A minibinder for pseudouridine-5'-phosphate glycosidase

The target is a bacterial pseudouridine-5'-phosphate glycosidase.

Target sequence: MDLRFSEEVRRALEAGQPLVALETSVVAQGLPYPDNLAAARACEEAIRRAGAVPAATAIIDGQLCVGLEEPEMRRLAEGKERLLKVASRDFAVAMATRATGGTTVSATCEMAAAAGIRVFSTGGIGGVHRGASEHFDISQDIAALARFPVAVVCAGAKSVLDLPKTMELLETAGVPVIGVGTDELPSFYSRGSGIPLEHRADDVDTAARIARARFESLKQGGVLYTVPPPEETSLPRNEVELHIAATLADADRQGIRGKAVTPFLLSEMAKRTGGKTLKANLALLTNNARFAGQLAVAYARAS

Starting binder sequence: SAELERQEQALEQAIQAIREDARARARANGADDDESDFEIAYKGLTPAQMKLLEALLVQYFQALGEMAEDSQ

Here is the predicted structure of the unmutated complex.
């Protein structure tokens, strides 16, 4: 894979410094400007404070980029041009057409693995969409987690997904799901879901040893680390579910399908909750970035 | 901590004030009622307000993350 590196990321790779990948589809297609840019900066600062180097991934004029210069991140955030949402399956088309766009979780996993970056921070993974038995809306993210040796830090699957079916598919794909300080799967905006987790790590050193065993000893695919959203900004599960049901009904009435579903649901949830889900999302992104930075440092030290 | 919570609240209030001013400006200029509060605010922000909002949001999100760390 032919990757372009920012100067900071290139130096960090050469020096053997710990790095954390960050997806950019949330910047390009997910969060509104200027909140999207502020979230990216806050995540990068949280990673640097932890002692690691942030490596945001994107497609810039057909180039697969690991690490972005500030003007490139601003270009994605401001949305003054047509931007693609790039998953792993879209790489060839994006390259051939010289497209610019933000990377999804699947694309970021693939690019991080190709760069030798073992840790990736995101808010939530894609999975099985609610109503998938009717529409077969399943994200490529699970396949990427199974394939690429990347430790992914998240607050679970996005709240608009079918969590039980998403967990079944992760189990089938052989992806370990680790609760960070919890025995219960977080549900993105809410700290719990009612779904028990078989495995937990109560400290970052244990999390790092799990990832090293998975990647270095066993030569296996990725590991999912699920971090509960911060209590101060998390929402009650039942309140979130009422808003999700109403929002999905609106999406159905408007015929919203495919890559447009998640951006619509994020925007409408923020509107319906008076900004509470947006606040929760931004807090969990920063919190996950902090833990991912700590994990990357601990991973580098564990040998 | 109580200090971090006060900082978070002050940042939130400042951000809200900028957005409410921007929404009022946008609505005075004929913003569509079908648009979200965020879209309406975005249309009404001056360049100076946008720059200030970017800086305040970064500090606000950092404060939210630090509060989560403190409560651990």
């Amino acid at each position: 894979m032919d990757l372009r590196f920012s100067e900071e990321v290139r130096r960090a790779l050469e020096a053997g410094q710990p790095l954390v990948a960050l997806e950019t589809s949330v910047v390009a297609q997910g969060l509104p400007y200027p909140d999207n840019l502020a979230a990216a900066r806050a995540c990068e600062e949280a990673i640097r404070r932890a002692g690691a180097v942030p490596a945001a991934t994107a497609i810039i004029d057909g180039q697969l980029c690991v690490g972005l210069e500030e003007p490139e991140m601003r270009r994605l955030a401001e949305g003054k041009e047509r931007l693609l949402k790039v998953a792993s399956r879209d790489f060839a088309v994006a390259m051939a057409t010289r497209a610019t766009g933000g990377t999804t979780v699947s694309a970021t996993c693939e690019m991080a693995a190709a760069a030798g970056i073992r840790v990736f921070s995101t808010g939530g993974i894609g999975g099985v969409h609610r109503g998938a038995s009717e529409h077969f809306d399943i994200s490529q993210d699970i396949a990427a987690l199974a394939r690429f040796p990347v430790a992914v830090v998240c607050a679970g699957a996005k709240s608009v997904l079918d969590l039980p079916k998403t967990m079944e598919l992760l189990e089938t794909a052989g992806v370990p799901v680790i609760g960070v300080g919890t025995d219960e799967l977080p549900s993105f905006y809410s700290r719990g879901s009612g779904i028990p987790l078989e495995h937990r790590a109560d400290d970052v050193d244990t999390a790092a040893r799990i990832a090293r065993a998975r990647f270095e000893s066993l030569k296996q695919g990725g590991v999912l680390y699920t971090v509960p959203p911060p209590e101060e900004t998390s929402l009650p599960r039942n309140e979130v579910e009422l808003h999700i049901a109403a929002t999905l009904a609106d999406a159905d009435r408007q015929g919203i399908r495919g890559k447009a579903v998640t951006p619509f649901l994020l925007s409408e949830m923020a509107k319906r909750t008076g900004g509470k889900t947006l606040k929760a999302n931004l807090a969990l992104l920063t919190n996950n970035a902090r833990f991912a930075g700590q994990l990357a440092v601990a991973y580098a030290r564990a040998s | 901590s109580a200090e971090l919570e006060r900082q978070e609240q002050a940042l939130e209030q400042a951000i809200q004030a900028i957005r409410e001013d921007a929404r009022a400006r946008a609505r005075a200029n004929g913003a569509d009622d079908d648009e979200s509060d965020f879209e309406i605010a975005y249309k009404g922000l001056t360049p100076a307000q946008m720059k200030l909002l970017e800086a305040l949001l970064v500090q606000y999100f950092q404060a939210l993350g630090e509060m989560a760390e403190d409560s651990q």

All structures and binding effects described here are computed predictions, and none has been measured.

The first variant is E66Q. Glu66, on the binder's third helix, forms a salt bridge with the target's Arg49. Binding is predicted to be essentially unaffected by the change. Gln66 still rests against Arg49, which suggests that the charge pairing adds little. The starting design remains the current lead.

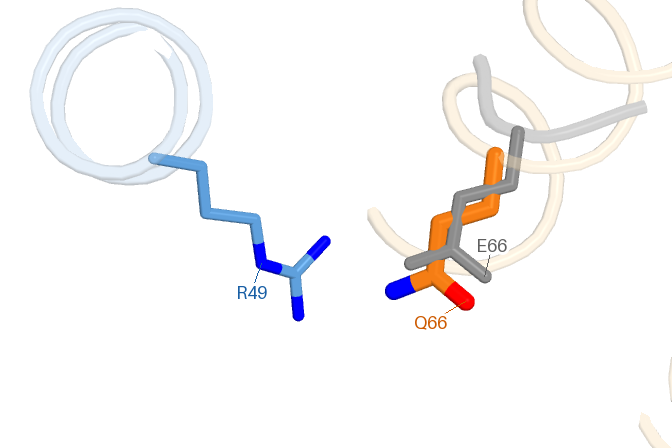
E66Q beside the target's Arg49, with the old side chain in gray, the new one in orange and target residues in blue. These views use one predicted model apiece and draw its polar contacts as dashes; the text counts only contacts that most of the models share.

The next variant combines E12M and L64R. Glu12, on the binder's first helix, pairs with the target's Lys279, while Leu64, on the third, lies against Lys279 and Ala283. The predicted effect on binding: a large impairment. The binder has no reliable placement on the target, and both changes are dropped. Removing an acid and adding a positive charge beside the same lysine could each be responsible.

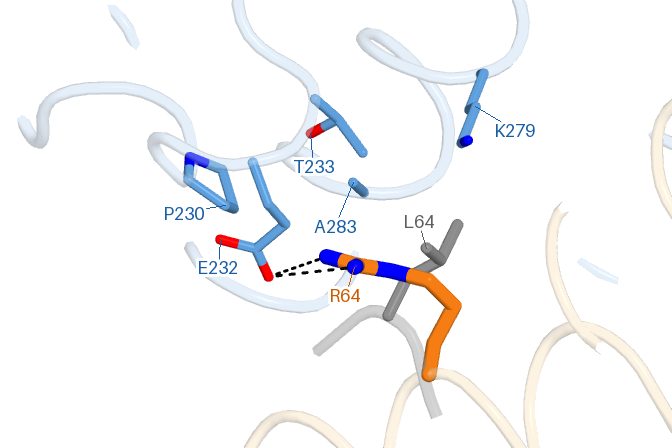
L64R with the target's Pro230, Glu232, Thr233, Lys279 and Ala283.

L53V and L57M come together with E66Q. On the binder's third helix, Leu53 touches the target's Pro34, Leu57 covers Pro34, Asp35 and Ala38, and Glu66 pairs with Arg49. Following these changes, the complex shows impaired predicted binding. Its arrangement becomes uncertain, and the variant is set aside. Since E66Q alone is neutral, the likelier cause is a poorer fit around Pro34 from the shorter valine, the more flexible methionine or both.

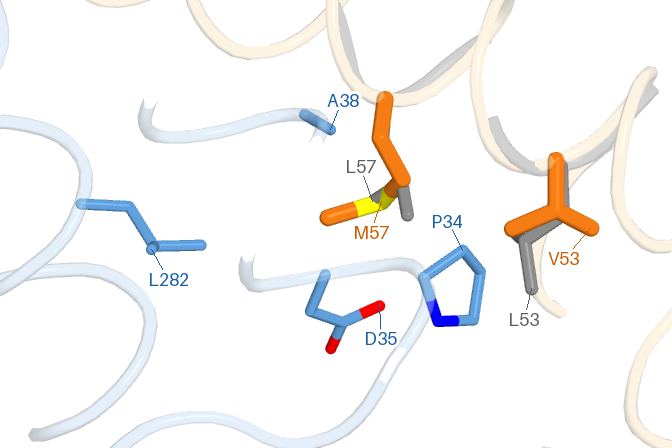
L57M and L53V with the target's Pro34, Asp35, Ala38 and Leu282.

Another variant pairs D21E with F38N. The binder's Asp21 has no lasting contact with the target, while Phe38, on the second helix, lies against the target's Pro32 and Leu278. Should these changes be adopted, the target is expected to be held about equally tightly. Glu21 also makes no lasting contact, and Asn38 keeps only Pro32. The binder's Tyr42 gains contact with the target's Pro34 and a hydrogen bond to Asp35, perhaps offsetting the lost ring. The current lead stays.

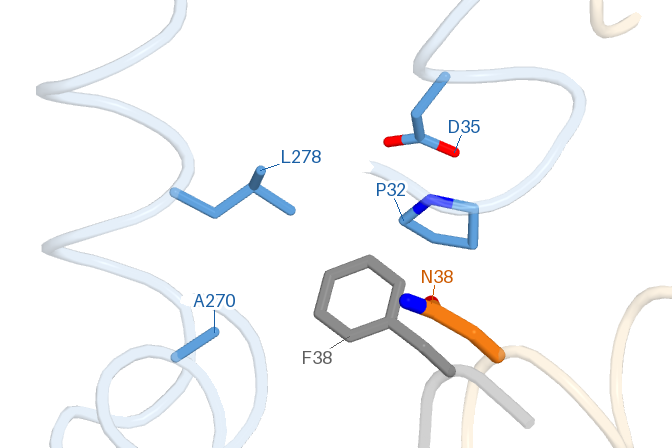
F38N with the target's Pro32, Asp35, Ala270 and Leu278.

Here M50D, L64H and G65N are examined, all on the third helix. The binder's Met50 rests on the target's Tyr33 and Pro34, Leu64 meets Lys279 and Ala283, and Gly65 only grazes Thr286. Predicted binding is greatly diminished. No dependable complex emerges, and none of the changes is kept. Two hydrophobic contacts turn polar while a side chain appears where there may be little room, so the cause cannot be narrowed to one position.

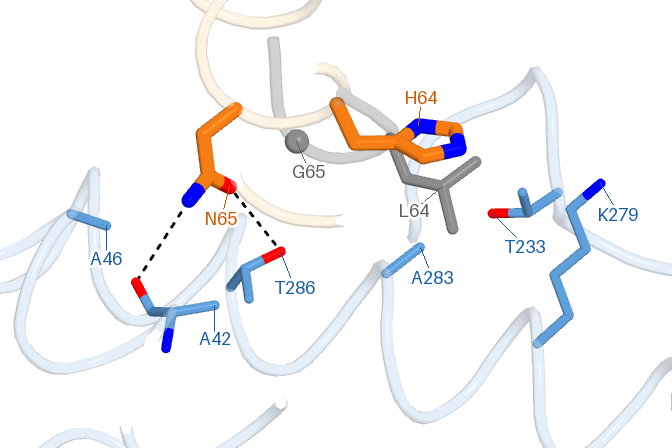
L64H and G65N with the target's Ala42, Ala46, Thr233, Lys279, Ala283 and Thr286.

L57M returns alongside A68K. The binder's Leu57 covers the target's Pro34, Asp35 and Ala38, and Ala68 sits against Pro230 in a target loop. The predicted result for binding: a severe impairment. The model cannot settle on a bound position, and the pair is discarded. A long, positive lysine may fit badly between Pro230 and the target's nearby Arg290, although L57M has now appeared in two weaker variants and may contribute.

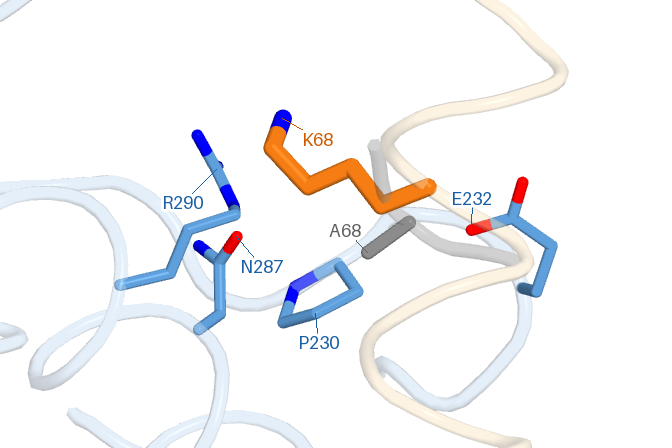
A68K with the target's Pro230, Glu232, Asn287 and Arg290.

E54R reverses a charge on the third helix. The binder's Glu54 forms salt bridges with the target's Arg41 and Arg74, hydrogen-bonds to Tyr33 and touches Pro34. Following this change, the complex shows badly impaired predicted binding. The binder loses any well-defined placement, probably because an arginine now faces two others where an acid used to attract them. Glu54 is retained.

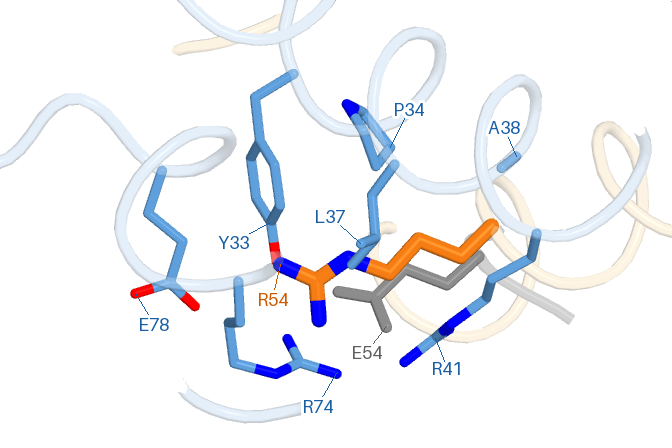
E54R laid onto the earlier design's bound position, with the target's Tyr33, Pro34, Leu37, Ala38, Arg41, Arg74 and Glu78.

E8K and E12K alter two glutamates on the binder's first helix, both of which form salt bridges with the target's Lys279. Should they be adopted, the target is predicted to be held far more weakly. No trustworthy arrangement is found, and the glutamates stay. Repulsion from Lys279 is the likely reason, though the variant does not show which position matters more.

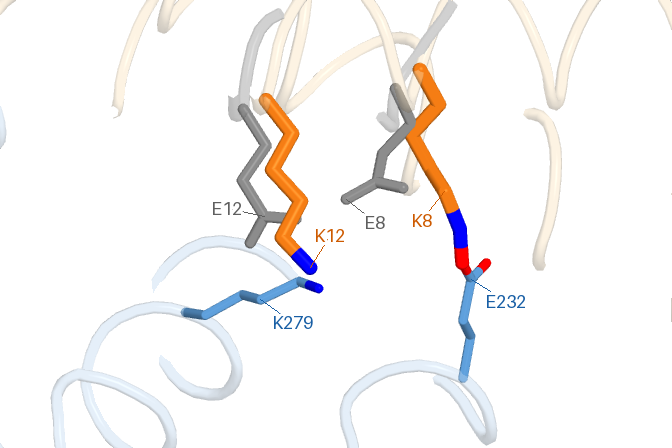
E8K and E12K with the target's Glu232 and Lys279.

Here F38H, M67Y and E69A are examined together. The binder's Phe38 touches the target's Pro32 and Leu278, Met67 touches Glu232, and Glu69 touches Arg290. Predicted binding is enhanced, and this variant becomes the current lead. His38 keeps the Pro32 contact and adds a hydrogen bond to the backbone of the target's Tyr33. Tyr67 and Ala69 keep their predecessors' partners, while the binder's Gln62 gains contact with the target's Ala42 and Glu45. The new hydrogen bond and tyrosine's broader surface could both help, but no change can be credited alone.

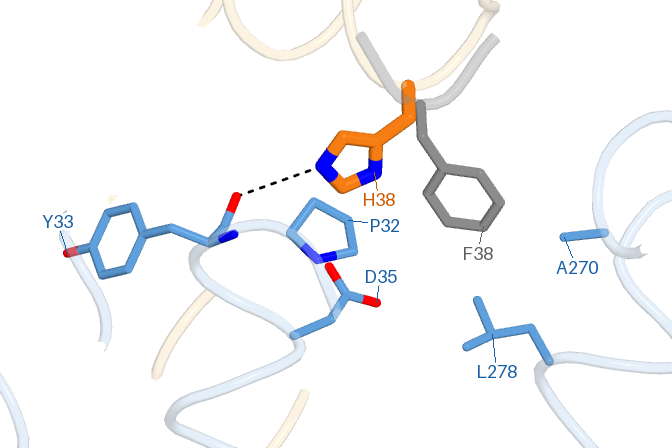
F38H with the target's Pro32, Tyr33, Asp35, Ala270 and Leu278.

G65S adds a small side chain to the binder where glycine just brushes the target's Thr286. Its predicted effect on binding: an impairment. Ser65 lies against Thr286 and hydrogen-bonds to the target's Arg290. The binder's Tyr60 gains packing and a hydrogen bond with Lys279, while His38 trades its bond to the Tyr33 backbone for one to Asp35. These contacts do not readily explain the loss, but even serine may keep the helix from seating closely. Gly65 stays.

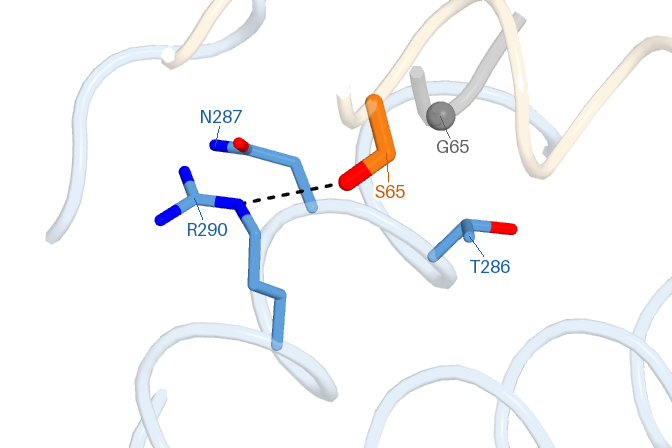
G65S with the target's Thr286, Asn287 and Arg290.

E54Q is paired with Y60W. In the current lead, Glu54 bonds to the target's Tyr33 and Arg74, while Tyr60 makes only glancing contact with the target's Lys279. Following these changes, the complex shows much weaker predicted binding. Its geometry is unreliable, and neither change is kept. Taken with E54R, this suggests that position 54 needs its negative charge, although the bulky tryptophan could also be at fault.

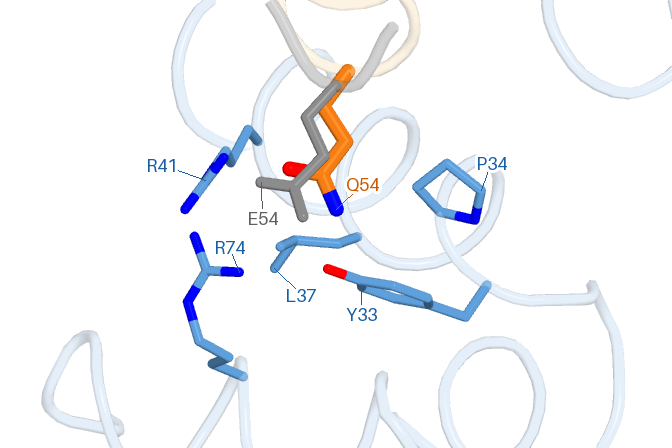
E54Q laid onto the earlier design's bound position, with the target's Tyr33, Pro34, Leu37, Arg41 and Arg74.

M50W enlarges the binder residue that rests on the target's Tyr33 and Pro34. Should it be adopted, the target is expected to be held much more weakly. Trp50 touches the same residues, and the binder's Phe61 even gains contact with the target's Ala42, so the contacts leave the drop unexplained. A rigid double ring may suit this surface less well than a pliable methionine. Met50 is retained.

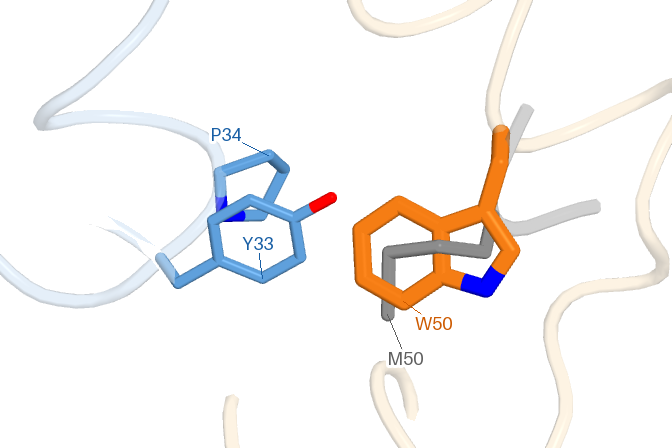
M50W with the target's Tyr33 and Pro34.

Here A68G is examined, which removes the binder methyl group that touches the target's Pro230. Predicted binding is enhanced by it, and the variant becomes the current lead. The backbone of Gly68 hydrogen-bonds to the target's Arg290, while the binder's Ser71 loses its hydrogen bond to Glu232. Glycine usually destabilizes a helix, but this near the end of the chain it may cost little and let the backbone approach the arginine.

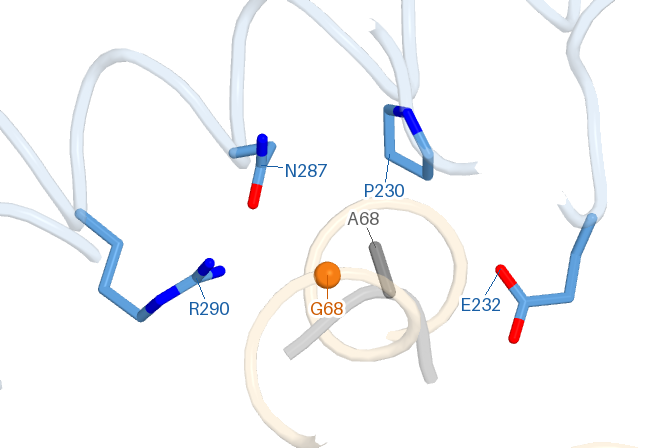
A68G with the target's Pro230, Glu232, Asn287 and Arg290.

E5R and S71D lie near opposite ends of the binder, and neither Glu5 nor Ser71 has a persistent target contact in the current lead. Their predicted effect on binding: an improvement, so both are carried forward. Arg5 makes slight contact with the target's Glu232. Asp71 forms a salt bridge with the target's Arg191 and a hydrogen bond to the backbone of Glu231. These bonds may outweigh repulsion from the acidic side chains of Glu231 and Glu232, and Arg5 may help balance that charge.

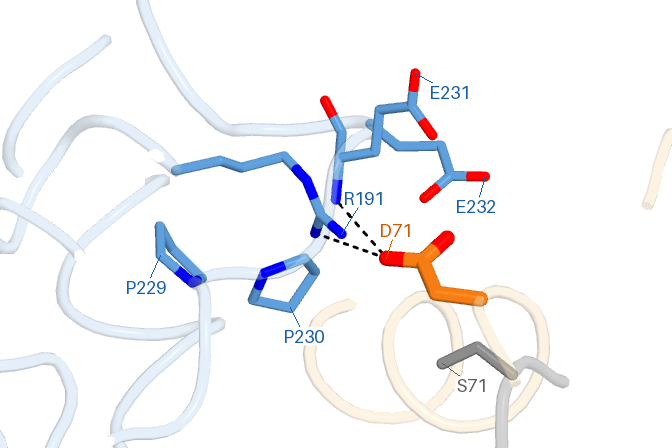
S71D with the target's Arg191, Pro229, Pro230, Glu231 and Glu232.

Y67M restores the binder's original methionine where tyrosine lies against the target's Glu232. Following this change, the complex shows sharply impaired predicted binding. Met67 still touches Glu232, but the binder's Asp71 loses its salt bridge with Arg191. The ring probably steadies the end of the helix against the target loop, helping to position Asp71. Tyr67 stays in the current lead.

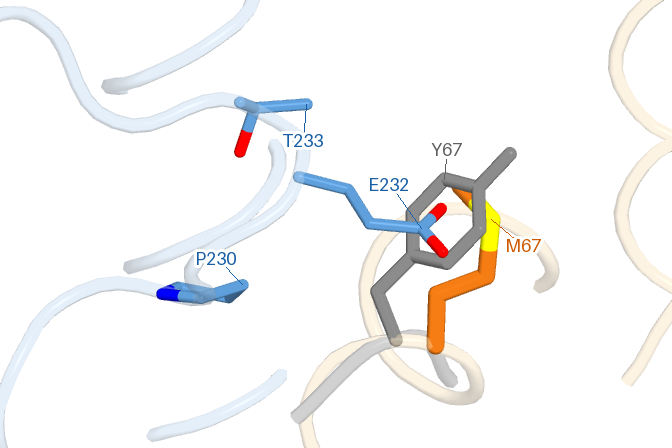
Y67M with the target's Pro230, Glu232 and Thr233.

D33P comes with Q62L. Asp33 sits in a binder loop with no regular target contact, and Gln62, on the third helix, touches the target's Ala42. Should both be adopted, the target is predicted to be held more tightly, and this variant becomes the current lead. Leu62 spreads across the target's Ala42, Glu45 and Ala46, and the backbone of the binder's Gly65 gains a hydrogen bond to Thr286. Leucine plausibly suits the small nonpolar alanines better than glutamine does. Pro33 also stays off the target but could contribute by stiffening its loop.

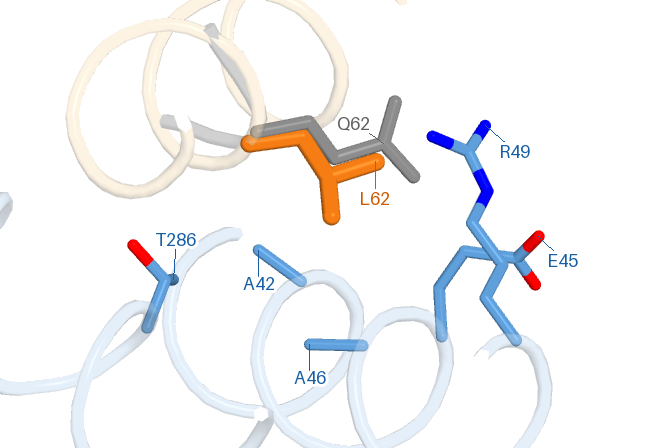
Q62L with the target's Ala42, Glu45, Ala46, Arg49 and Thr286.

This design is the best overall. It carries E5R, D33P, F38H, Q62L, M67Y, A68G, E69A and S71D, has a confidently modelled interface and is predicted to bind far better than the starting design.

Final binder sequence: SAELRRQEQALEQAIQAIREDARARARANGADPDESDHEIAYKGLTPAQMKLLEALLVQYFLALGEYGADDQ

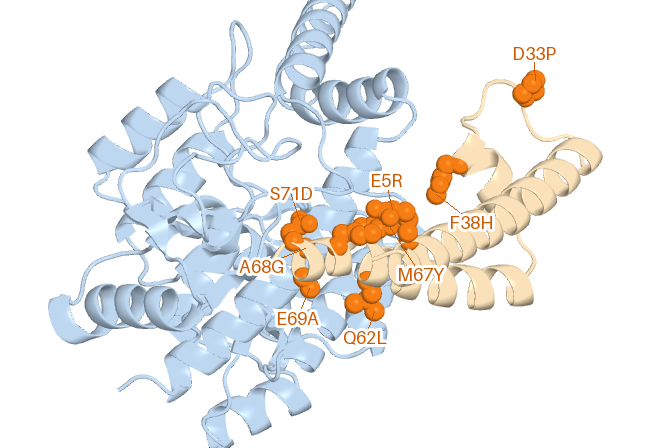
The whole final complex, with the target in pale blue, the binder in pale orange and side chains that differ from the start as orange spheres.

Against this target, the predictions favor a binder whose third helix presents a closely fitted hydrophobic face. The binder's Met50, Leu53 and Leu57 gather around the target's Pro34, while Val58, Phe61 and Leu62 cover the surface from Ala38 to Ala46, and Leu64 meets Lys279 and Ala283. Glycine is favored at binder positions 65 and 68, near the target's Thr286 and Arg290, and tyrosine at 67, against Glu232 and Thr233.

Around that face, the predictions favor complementary charges: binder Glu54 for the target's Arg74, Glu8 for Lys279, Asp71 for Arg191, Arg19 for Asp35 and Arg5 for Glu232. Several of these are never varied alone, so their individual worth is uncertain. Binder positions 38 and 66 appear more forgiving, with histidine at 38 offering a hydrogen bond to the target's backbone.

The clearest changes to avoid, on these predictions, are arginine at binder position 54, tryptophan at 50, serine at 65 and methionine at 67. Variants made in combination also argue against positive charges near the target's Lys279, a long side chain at binder position 68 and polar residues in the hydrophobic face.